# Mutating an antibody Fv against a cyanobacterial plasmid stabilization protein

The target, a plasmid stabilization system protein from Cyanophyceae (possibly one domain of it): MEVQFSKRAVRFLKKQDAKTADRIRQKILQLQSMLEVEGVIPFNELDIKKLKGQWDGYFRLRIGQIRVIFTVVAGEIEVLLIYDIDVRGSVYE

The starting antibody Fv: VH: EVQLVESGGGLVKPGGSLKLSCAASGFTFDLYQSSWVRQSPEKRLEWVAEVWFNGSKKYYPDTLTGRFTISRDNAKNTLYLEMTSLRSEDTAMYYCASRVSDEYYWGQGTLVTVSA VL: DIVMTQSPSSLAVSVGEKVTMSCRSSQSYSSGNFLGNFLAWFQQKPGQSPKMLIYWASRRASGVPDRFTGSGSGTDFTLTISSVQAEDLAVYYCKQLKFGGTFGGGTKLEIK

This is the structural model for those sequences.
Amino acid sequence: MEVQFSKRAVRFLKKQDAKTADRIRQKILQLQSMLEVEGVIPFNELDIKKLKGQWDGYFRLRIGQIRVIFTVVAGEIEVLLIYDIDVRGSVYE
Amino acid sequence: EVQLVESGGGLVKPGGSLKLSCAASGFTFDLYQSSWVRQSPEKRLEWVAEVWFNGSKKYYPDTLTGRFTISRDNAKNTLYLEMTSLRSEDTAMYYCASRVSDEYYWGQGTLVTVSA
Amino acid sequence: DIVMTQSPSSLAVSVGEKVTMSCRSSQSYSSGNFLGNFLAWFQQKPGQSPKMLIYWASRRASGVPDRFTGSGSGTDFTLTISSVQAEDLAVYYCKQLKFGGTFGGGTKLEIK
């Protein structure tokens, strides 16, 4: 299984210090491993919620103040957006 | 209330085919991994097919490859098992199951009997 | 192919006694940077479908009484019932939760 990152998600990761970027990558790797092994999204274990409305089909992984918006398509994880809820300019751009 | 209701079992001759269905209700079926598990008359449990919550990956035991096909229709909350080239050793109660990490739901089963 | 071996095949105990049963897998399973004990225990009472008691080797499923405890890691796993009740009469199965995970042959628990 591969994880695909949008250009916006890559830009967010590049702006983070190395420790924060690694923390985000490790959580995404944990999601990848659990999904690949069990075939389920580990909602409770990784603090994941299914999104509704215009975000139907997407999920949000929470890492402290960081949010990772992703979906699962064709057996792969697609990370659409990563943002910090404390940084006003990073949301929905 | 959570329900998984299997149907489509019955008596079939060796070499025959059957399609099982499982109707899901009372939970968000399209978030759950689903599977078919069979129980022989000797009470052995055997996993026969699994499918990811969104249908994108399917898994089969090597011994059943090419004979059984799992599929799901998340719009209809339904799981399917197509069985072909049936043999007497396929005689079992076939259960539908759905799971996430900490929840595992089972149906009541549908009996498949393969006999001349 | 992963083989799950359960022991004993059957046992009979009195209400209130402690019961221990074991499950051994032919292979240890882990994936990526995640090391997990992807083992579940199921209870099947007479005439009923199986029910999950324990997942990930040691976590109780919702509604499962505290007397059921799962333990172990790697290839060796144990289910313990600290004080058996009459309603615990069942066959207990272990299974790896990984895709292609097989079931053990079961341990039949009878109440004297």

The site centered on a helical stretch of the target ending in V37 and E38, and the following loop, G39 to I41. The light chain lay along the helix, while heavy-chain CDR-H2 reached target M1 and V72 to G75.

All structures and binding outcomes described here were predicted by computation, and none was measured. Numbering runs sequentially along each chain rather than by an antibody scheme. Each variant was compared with the parent, the best design up to that point.

## The loops around target V37 and E38

Heavy-chain S to G at position 101, with light-chain L to R at position 97, scored below the parent. Both original residues had only grazed the target near E38. The variant could not be placed reliably, so neither the flexibility of glycine nor the charge of arginine could be singled out.

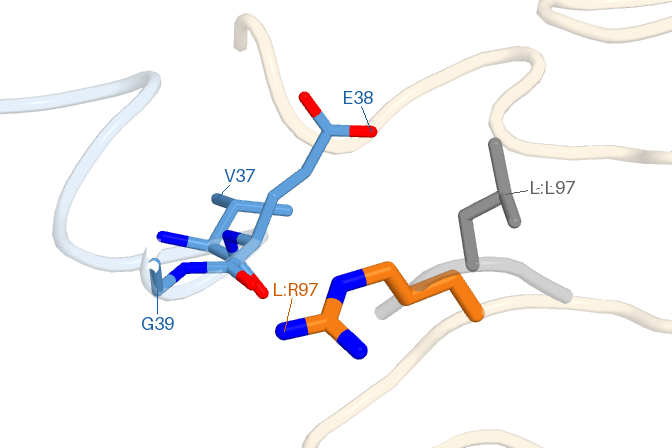
Light-chain L to R at position 97, overlaid on the parent's pose near V37, E38 and G39, with the old side chain gray, the new one orange and target residues blue. The close-ups each come from a single predicted structure, whose polar contacts are dashed; only those that persist from model to model count as bonds in the text.

Two light-chain mutations, F to Y at position 38 and F to L at position 99, were expected to enhance affinity, and this variant became the parent. Y38 rested against target V37 and E38, as phenylalanine had. L99 kept the backbone-to-backbone hydrogen bond with V37 and added packing against both residues. Leucine may have fitted this surface better, although neither mutation was tested alone.

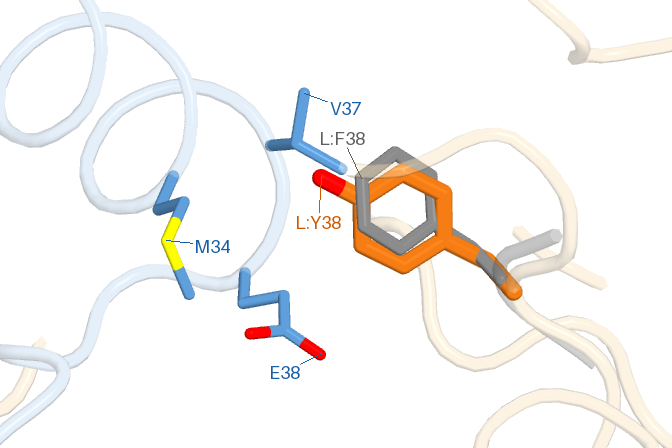
Light-chain F to Y at position 38, beside target M34, V37 and E38.

Light-chain K to R at position 98 scored level with the parent and was not kept. Either basic side chain merely brushed target V37. A hydrogen bond appeared between heavy-chain S101 and target E45, without evident benefit.

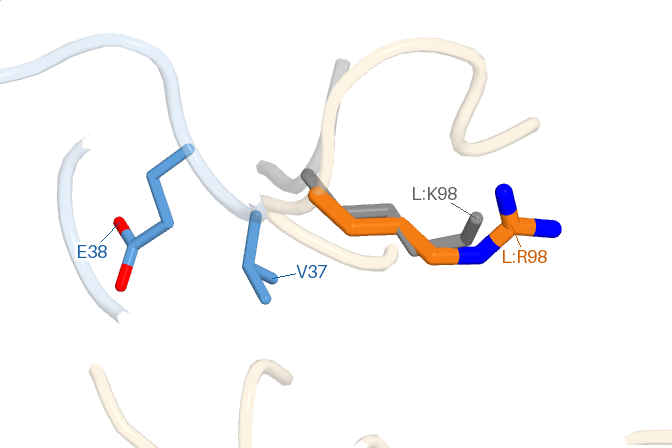
Light-chain K to R at position 98, near target V37 and E38.

## The heavy-chain loops and CDR-L1

In the heavy chain, L to M at position 31 and S to P at position 101 together scored far below the parent. L31 had lain against target F43, K50 and F59, and S101 had hydrogen-bonded to E38. No dependable complex emerged. Proline lacks a hydroxyl and constrains the backbone, but methionine may also have contributed.

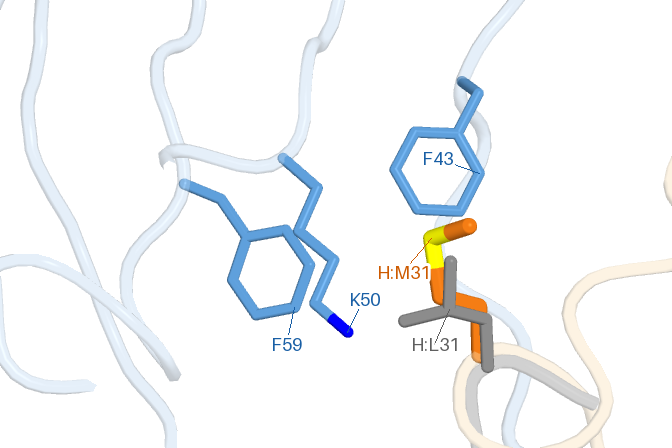
Heavy-chain L to M at position 31, with target F43, K50 and F59.

Heavy-chain S to D at position 56 was expected to enhance affinity and was carried forward. In the parent, serine had simply touched target A74. Aspartate packed against A74 and G75 and hydrogen-bonded to their backbone, while the bond from heavy-chain S101 to target E45 appeared again. A carboxylate readily accepts hydrogen bonds from exposed backbone amides, which probably suited this loop.

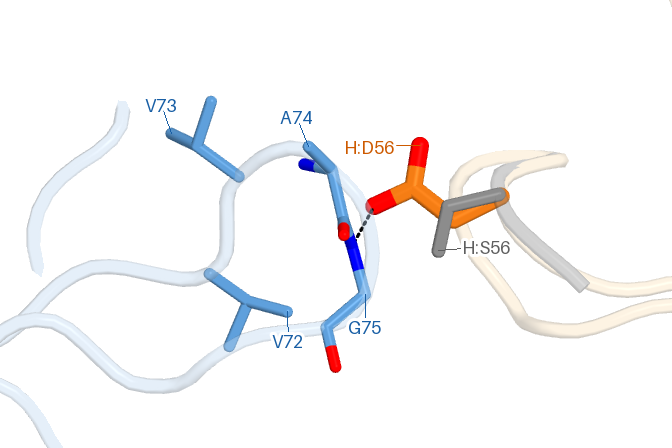
Heavy-chain S to D at position 56, alongside target V72 to G75.

With light-chain N to S at position 33, predicted affinity was essentially unchanged, and the parent stayed. Asparagine had hydrogen-bonded to target Q26, whereas the shorter serine made no lasting contact. That bond apparently contributed little.

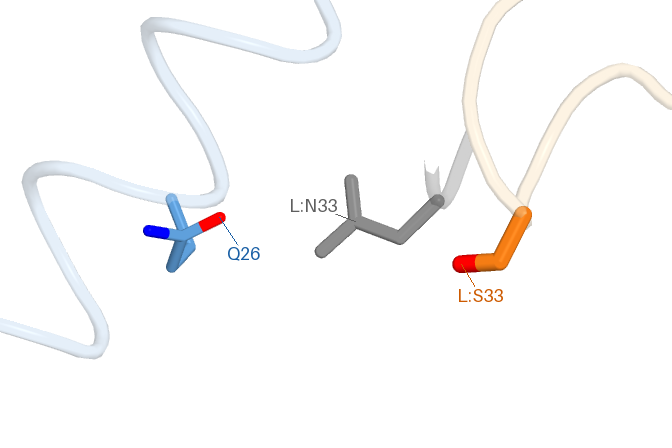
Light-chain N to S at position 33, near target Q26.

Combining heavy-chain L to F at position 31 with light-chain F to L at position 34 was expected to reduce affinity sharply. The leucine had packed on target F43, K50 and F59, and the phenylalanine on Q30. The variant's position on the target was uncertain, so crowding at one site and lost packing at the other both remained possible.

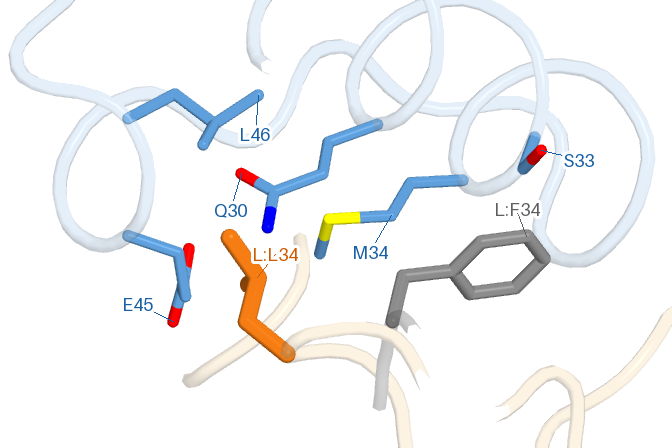
Light-chain F to L at position 34, overlaid on the parent's pose near target Q30, S33 and M34.

A variant carrying heavy-chain F to P at position 53 and S to G at position 101 fell far below the parent. F53 had covered target L35, I41 and V72 and shared a backbone hydrogen bond with G39, while S101 had bonded to E45. No reliable arrangement was found. Proline has neither an aromatic ring nor a backbone NH, a plausible cost, though the glycine's share was unknown.

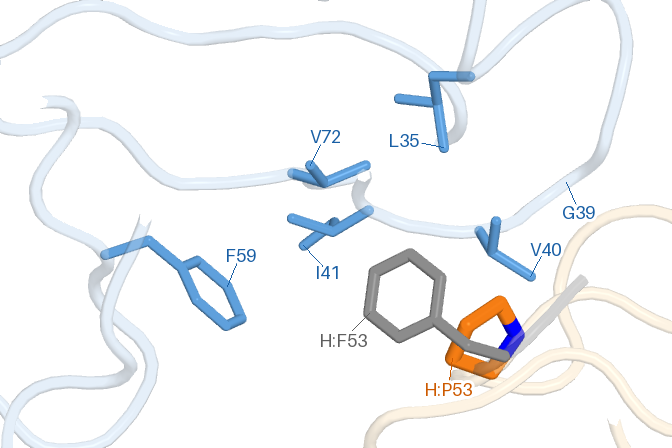
Heavy-chain F to P at position 53, overlaid on the parent's pose among target L35, G39, I41 and V72.

## CDR-H2 and its neighbors

Heavy-chain K to R at position 57, with D to S at position 102, scored above the parent and replaced it. Lysine had packed on target G75. Arginine also reached M1 and hydrogen-bonded to the G75 backbone, as its broad guanidinium group is suited to do. Heavy-chain D102 had scarcely met target N44, and serine made no persistent contact. Heavy-chain L31 and S101 lost their contacts with target F59 and E45, respectively. Arginine offered the readier explanation, but the pair was never separated.

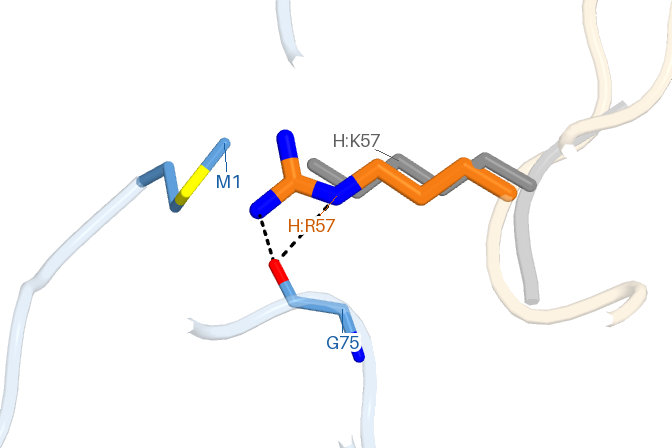
Heavy-chain K to R at position 57, with target M1 and G75.

Exchanging heavy-chain aromatics, W to F at position 52 and F to Y at position 53, was expected to reduce affinity greatly. Tryptophan had spanned target M1, L35, G39, V72 and G75, but the smaller phenylalanine reached only M1 and G39. Y53 retained I41 and V72 and gained F59, yet lost L35 and the backbone bond to G39. Despite some new packing elsewhere, this hydrophobic patch appeared less well covered.

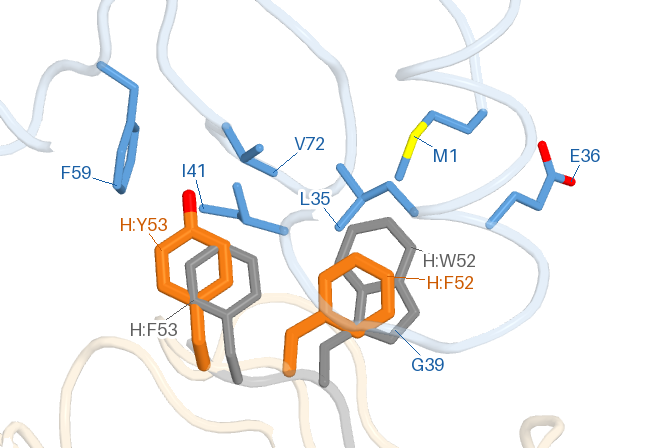
Heavy-chain W to F at position 52 and F to Y at position 53, among target M1, L35, G39, I41 and V72.

Heavy-chain Q to R at position 33, paired with light-chain Y to F at position 38, scored far below the parent. Arginine traded glutamine's packing on target G39 for packing on V40 and a hydrogen bond to the E38 backbone. The restored phenylalanine only skimmed V37 and E38, and heavy-chain S101 lost its bond to E38. The bulky arginine may have disturbed the fit, or the tyrosine may have been missed.

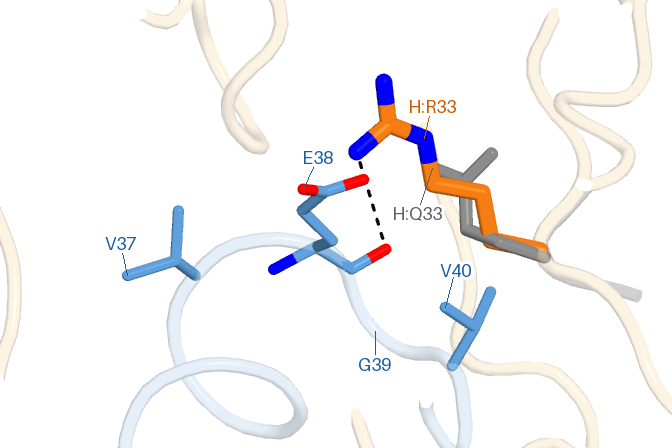
Heavy-chain Q to R at position 33, beside target V37 to V40.

On its own, heavy-chain N to R at position 54 was expected to reduce affinity substantially. Arginine preserved the hydrogen bond to the target V72 backbone. However, heavy-chain F53 lost its contact with L35 and its bond to G39, and heavy-chain D56 lost its bond to A74. The longer side chain probably displaced CDR-H2, and new packing by other loops did not compensate.

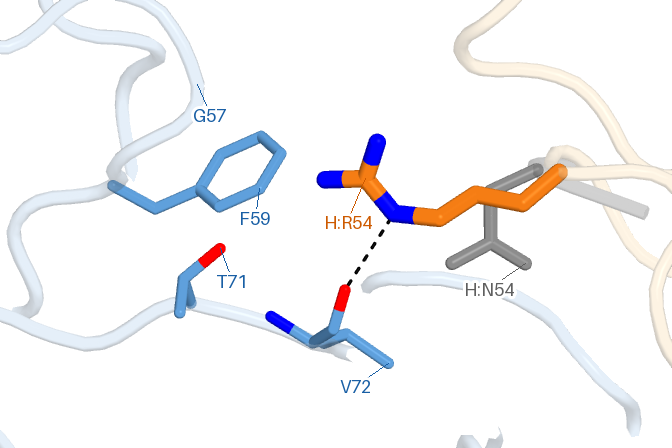
Heavy-chain N to R at position 54, near target F59, T71 and V72.

## The two flanks of the site

Heavy-chain Q to E at position 33 and light-chain L to I at position 99 jointly scored far below the parent. Glutamine had rested on target G39, and leucine had packed on V37 and E38 while bonding to the V37 backbone. The complex could not be modelled with confidence. A negative charge near E38, or isoleucine's branching close to the backbone, could have been responsible.

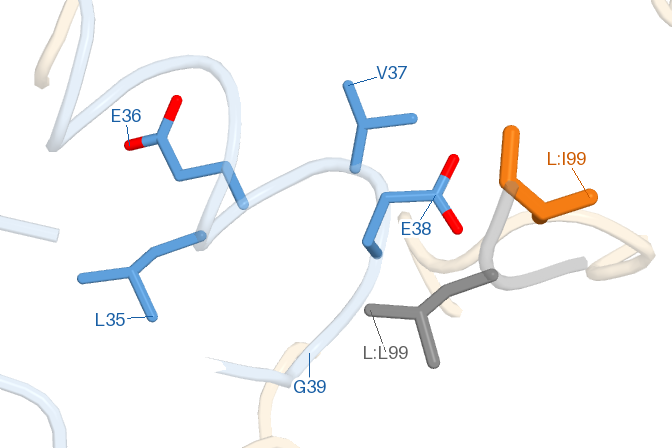
Light-chain L to I at position 99, along target L35 to G39.

Light-chain Y to F at position 29 scored about the same as the parent, which was retained. Both rings packed on target V37, suggesting that the hydroxyl was dispensable.

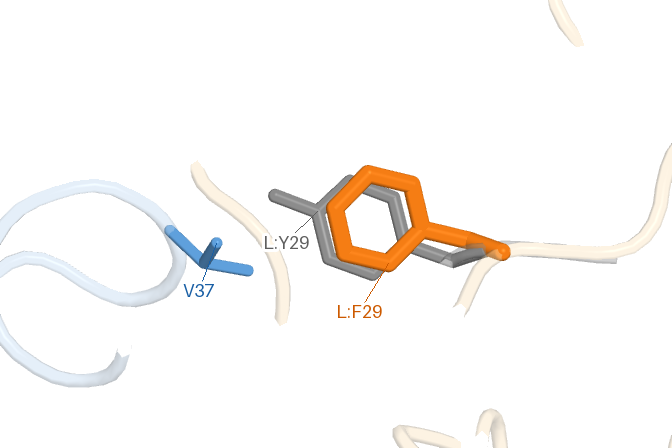
Light-chain Y to F at position 29, against target V37.

For heavy-chain R to F at position 57 with R to T at position 99, a large reduction in affinity was expected. Phenylalanine still touched target G75 but gave up M1 and the backbone bond. Threonine lost the salt bridge to E38 and only grazed V40. Heavy-chain W52 and N54 also lost their hold on V72, so the damage could not be assigned to either mutation.

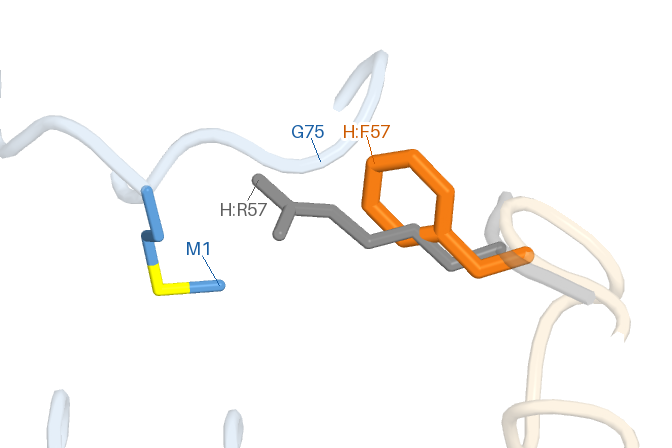
Heavy-chain R to F at position 57, with target M1 and G75.

Heavy-chain N to F at position 54, with light-chain G to A at position 32, scored far below the parent. Asparagine had bonded to the target V72 backbone, and glycine had hardly touched S33. No convincing placement emerged. As with arginine, bulk at position 54 was a likely problem, although the alanine was not tested separately.

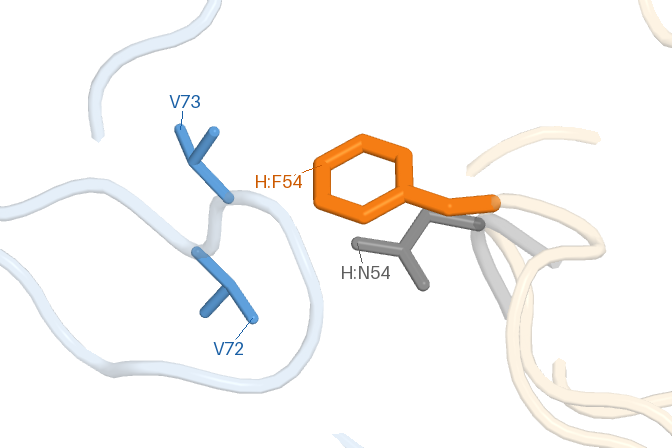
Heavy-chain N to F at position 54, beside target V72 and V73.

## What the predictions favored

The best design scored far above the start and had a confidently predicted interface. It carried heavy-chain D56, R57 and S102, and light-chain Y38 and L99.

Its sequence: VH: EVQLVESGGGLVKPGGSLKLSCAASGFTFDLYQSSWVRQSPEKRLEWVAEVWFNGDRKYYPDTLTGRFTISRDNAKNTLYLEMTSLRSEDTAMYYCASRVSSEYYWGQGTLVTVSA VL: DIVMTQSPSSLAVSVGEKVTMSCRSSQSYSSGNFLGNYLAWFQQKPGQSPKMLIYWASRRASGVPDRFTGSGSGTDFTLTISSVQAEDLAVYYCKQLKLGGTFGGGTKLEIK

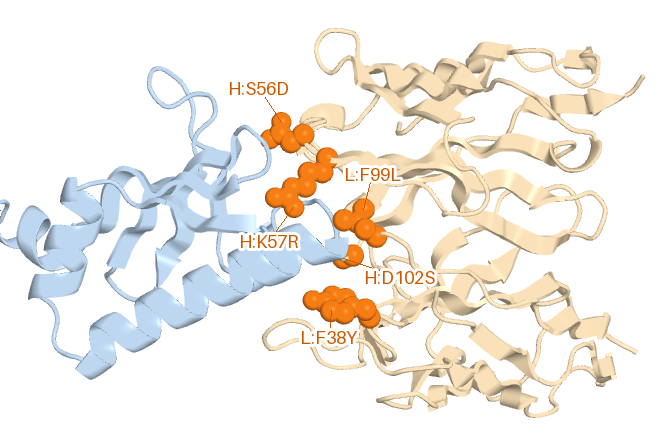
The whole final complex, with the target pale blue, the binder pale orange and side chains differing from the start as orange spheres.

The predictions favored large aromatics, heavy-chain W52 and F53, over target L35, I41 and V72. Along the target backbone from V72 to G75, they favored hydrogen-bonding side chains: a compact N54, then D56 and R57, all on the heavy chain.

Around target V37 and E38, the favored design combined packing from light-chain Y38, L99 and either ring at position 29 with a salt bridge from heavy-chain R99 and a hydrogen bond from heavy-chain S101. Light-chain positions 33 and 98 tolerated conservative mutations.

The clearest thing to avoid was a bulky residue at heavy-chain position 54. Paired mutations also argued, less decisively, against shrinking heavy-chain W52, replacing heavy-chain L31, F53 or R99, charging heavy-chain position 33, or placing glycine or proline at heavy-chain position 101.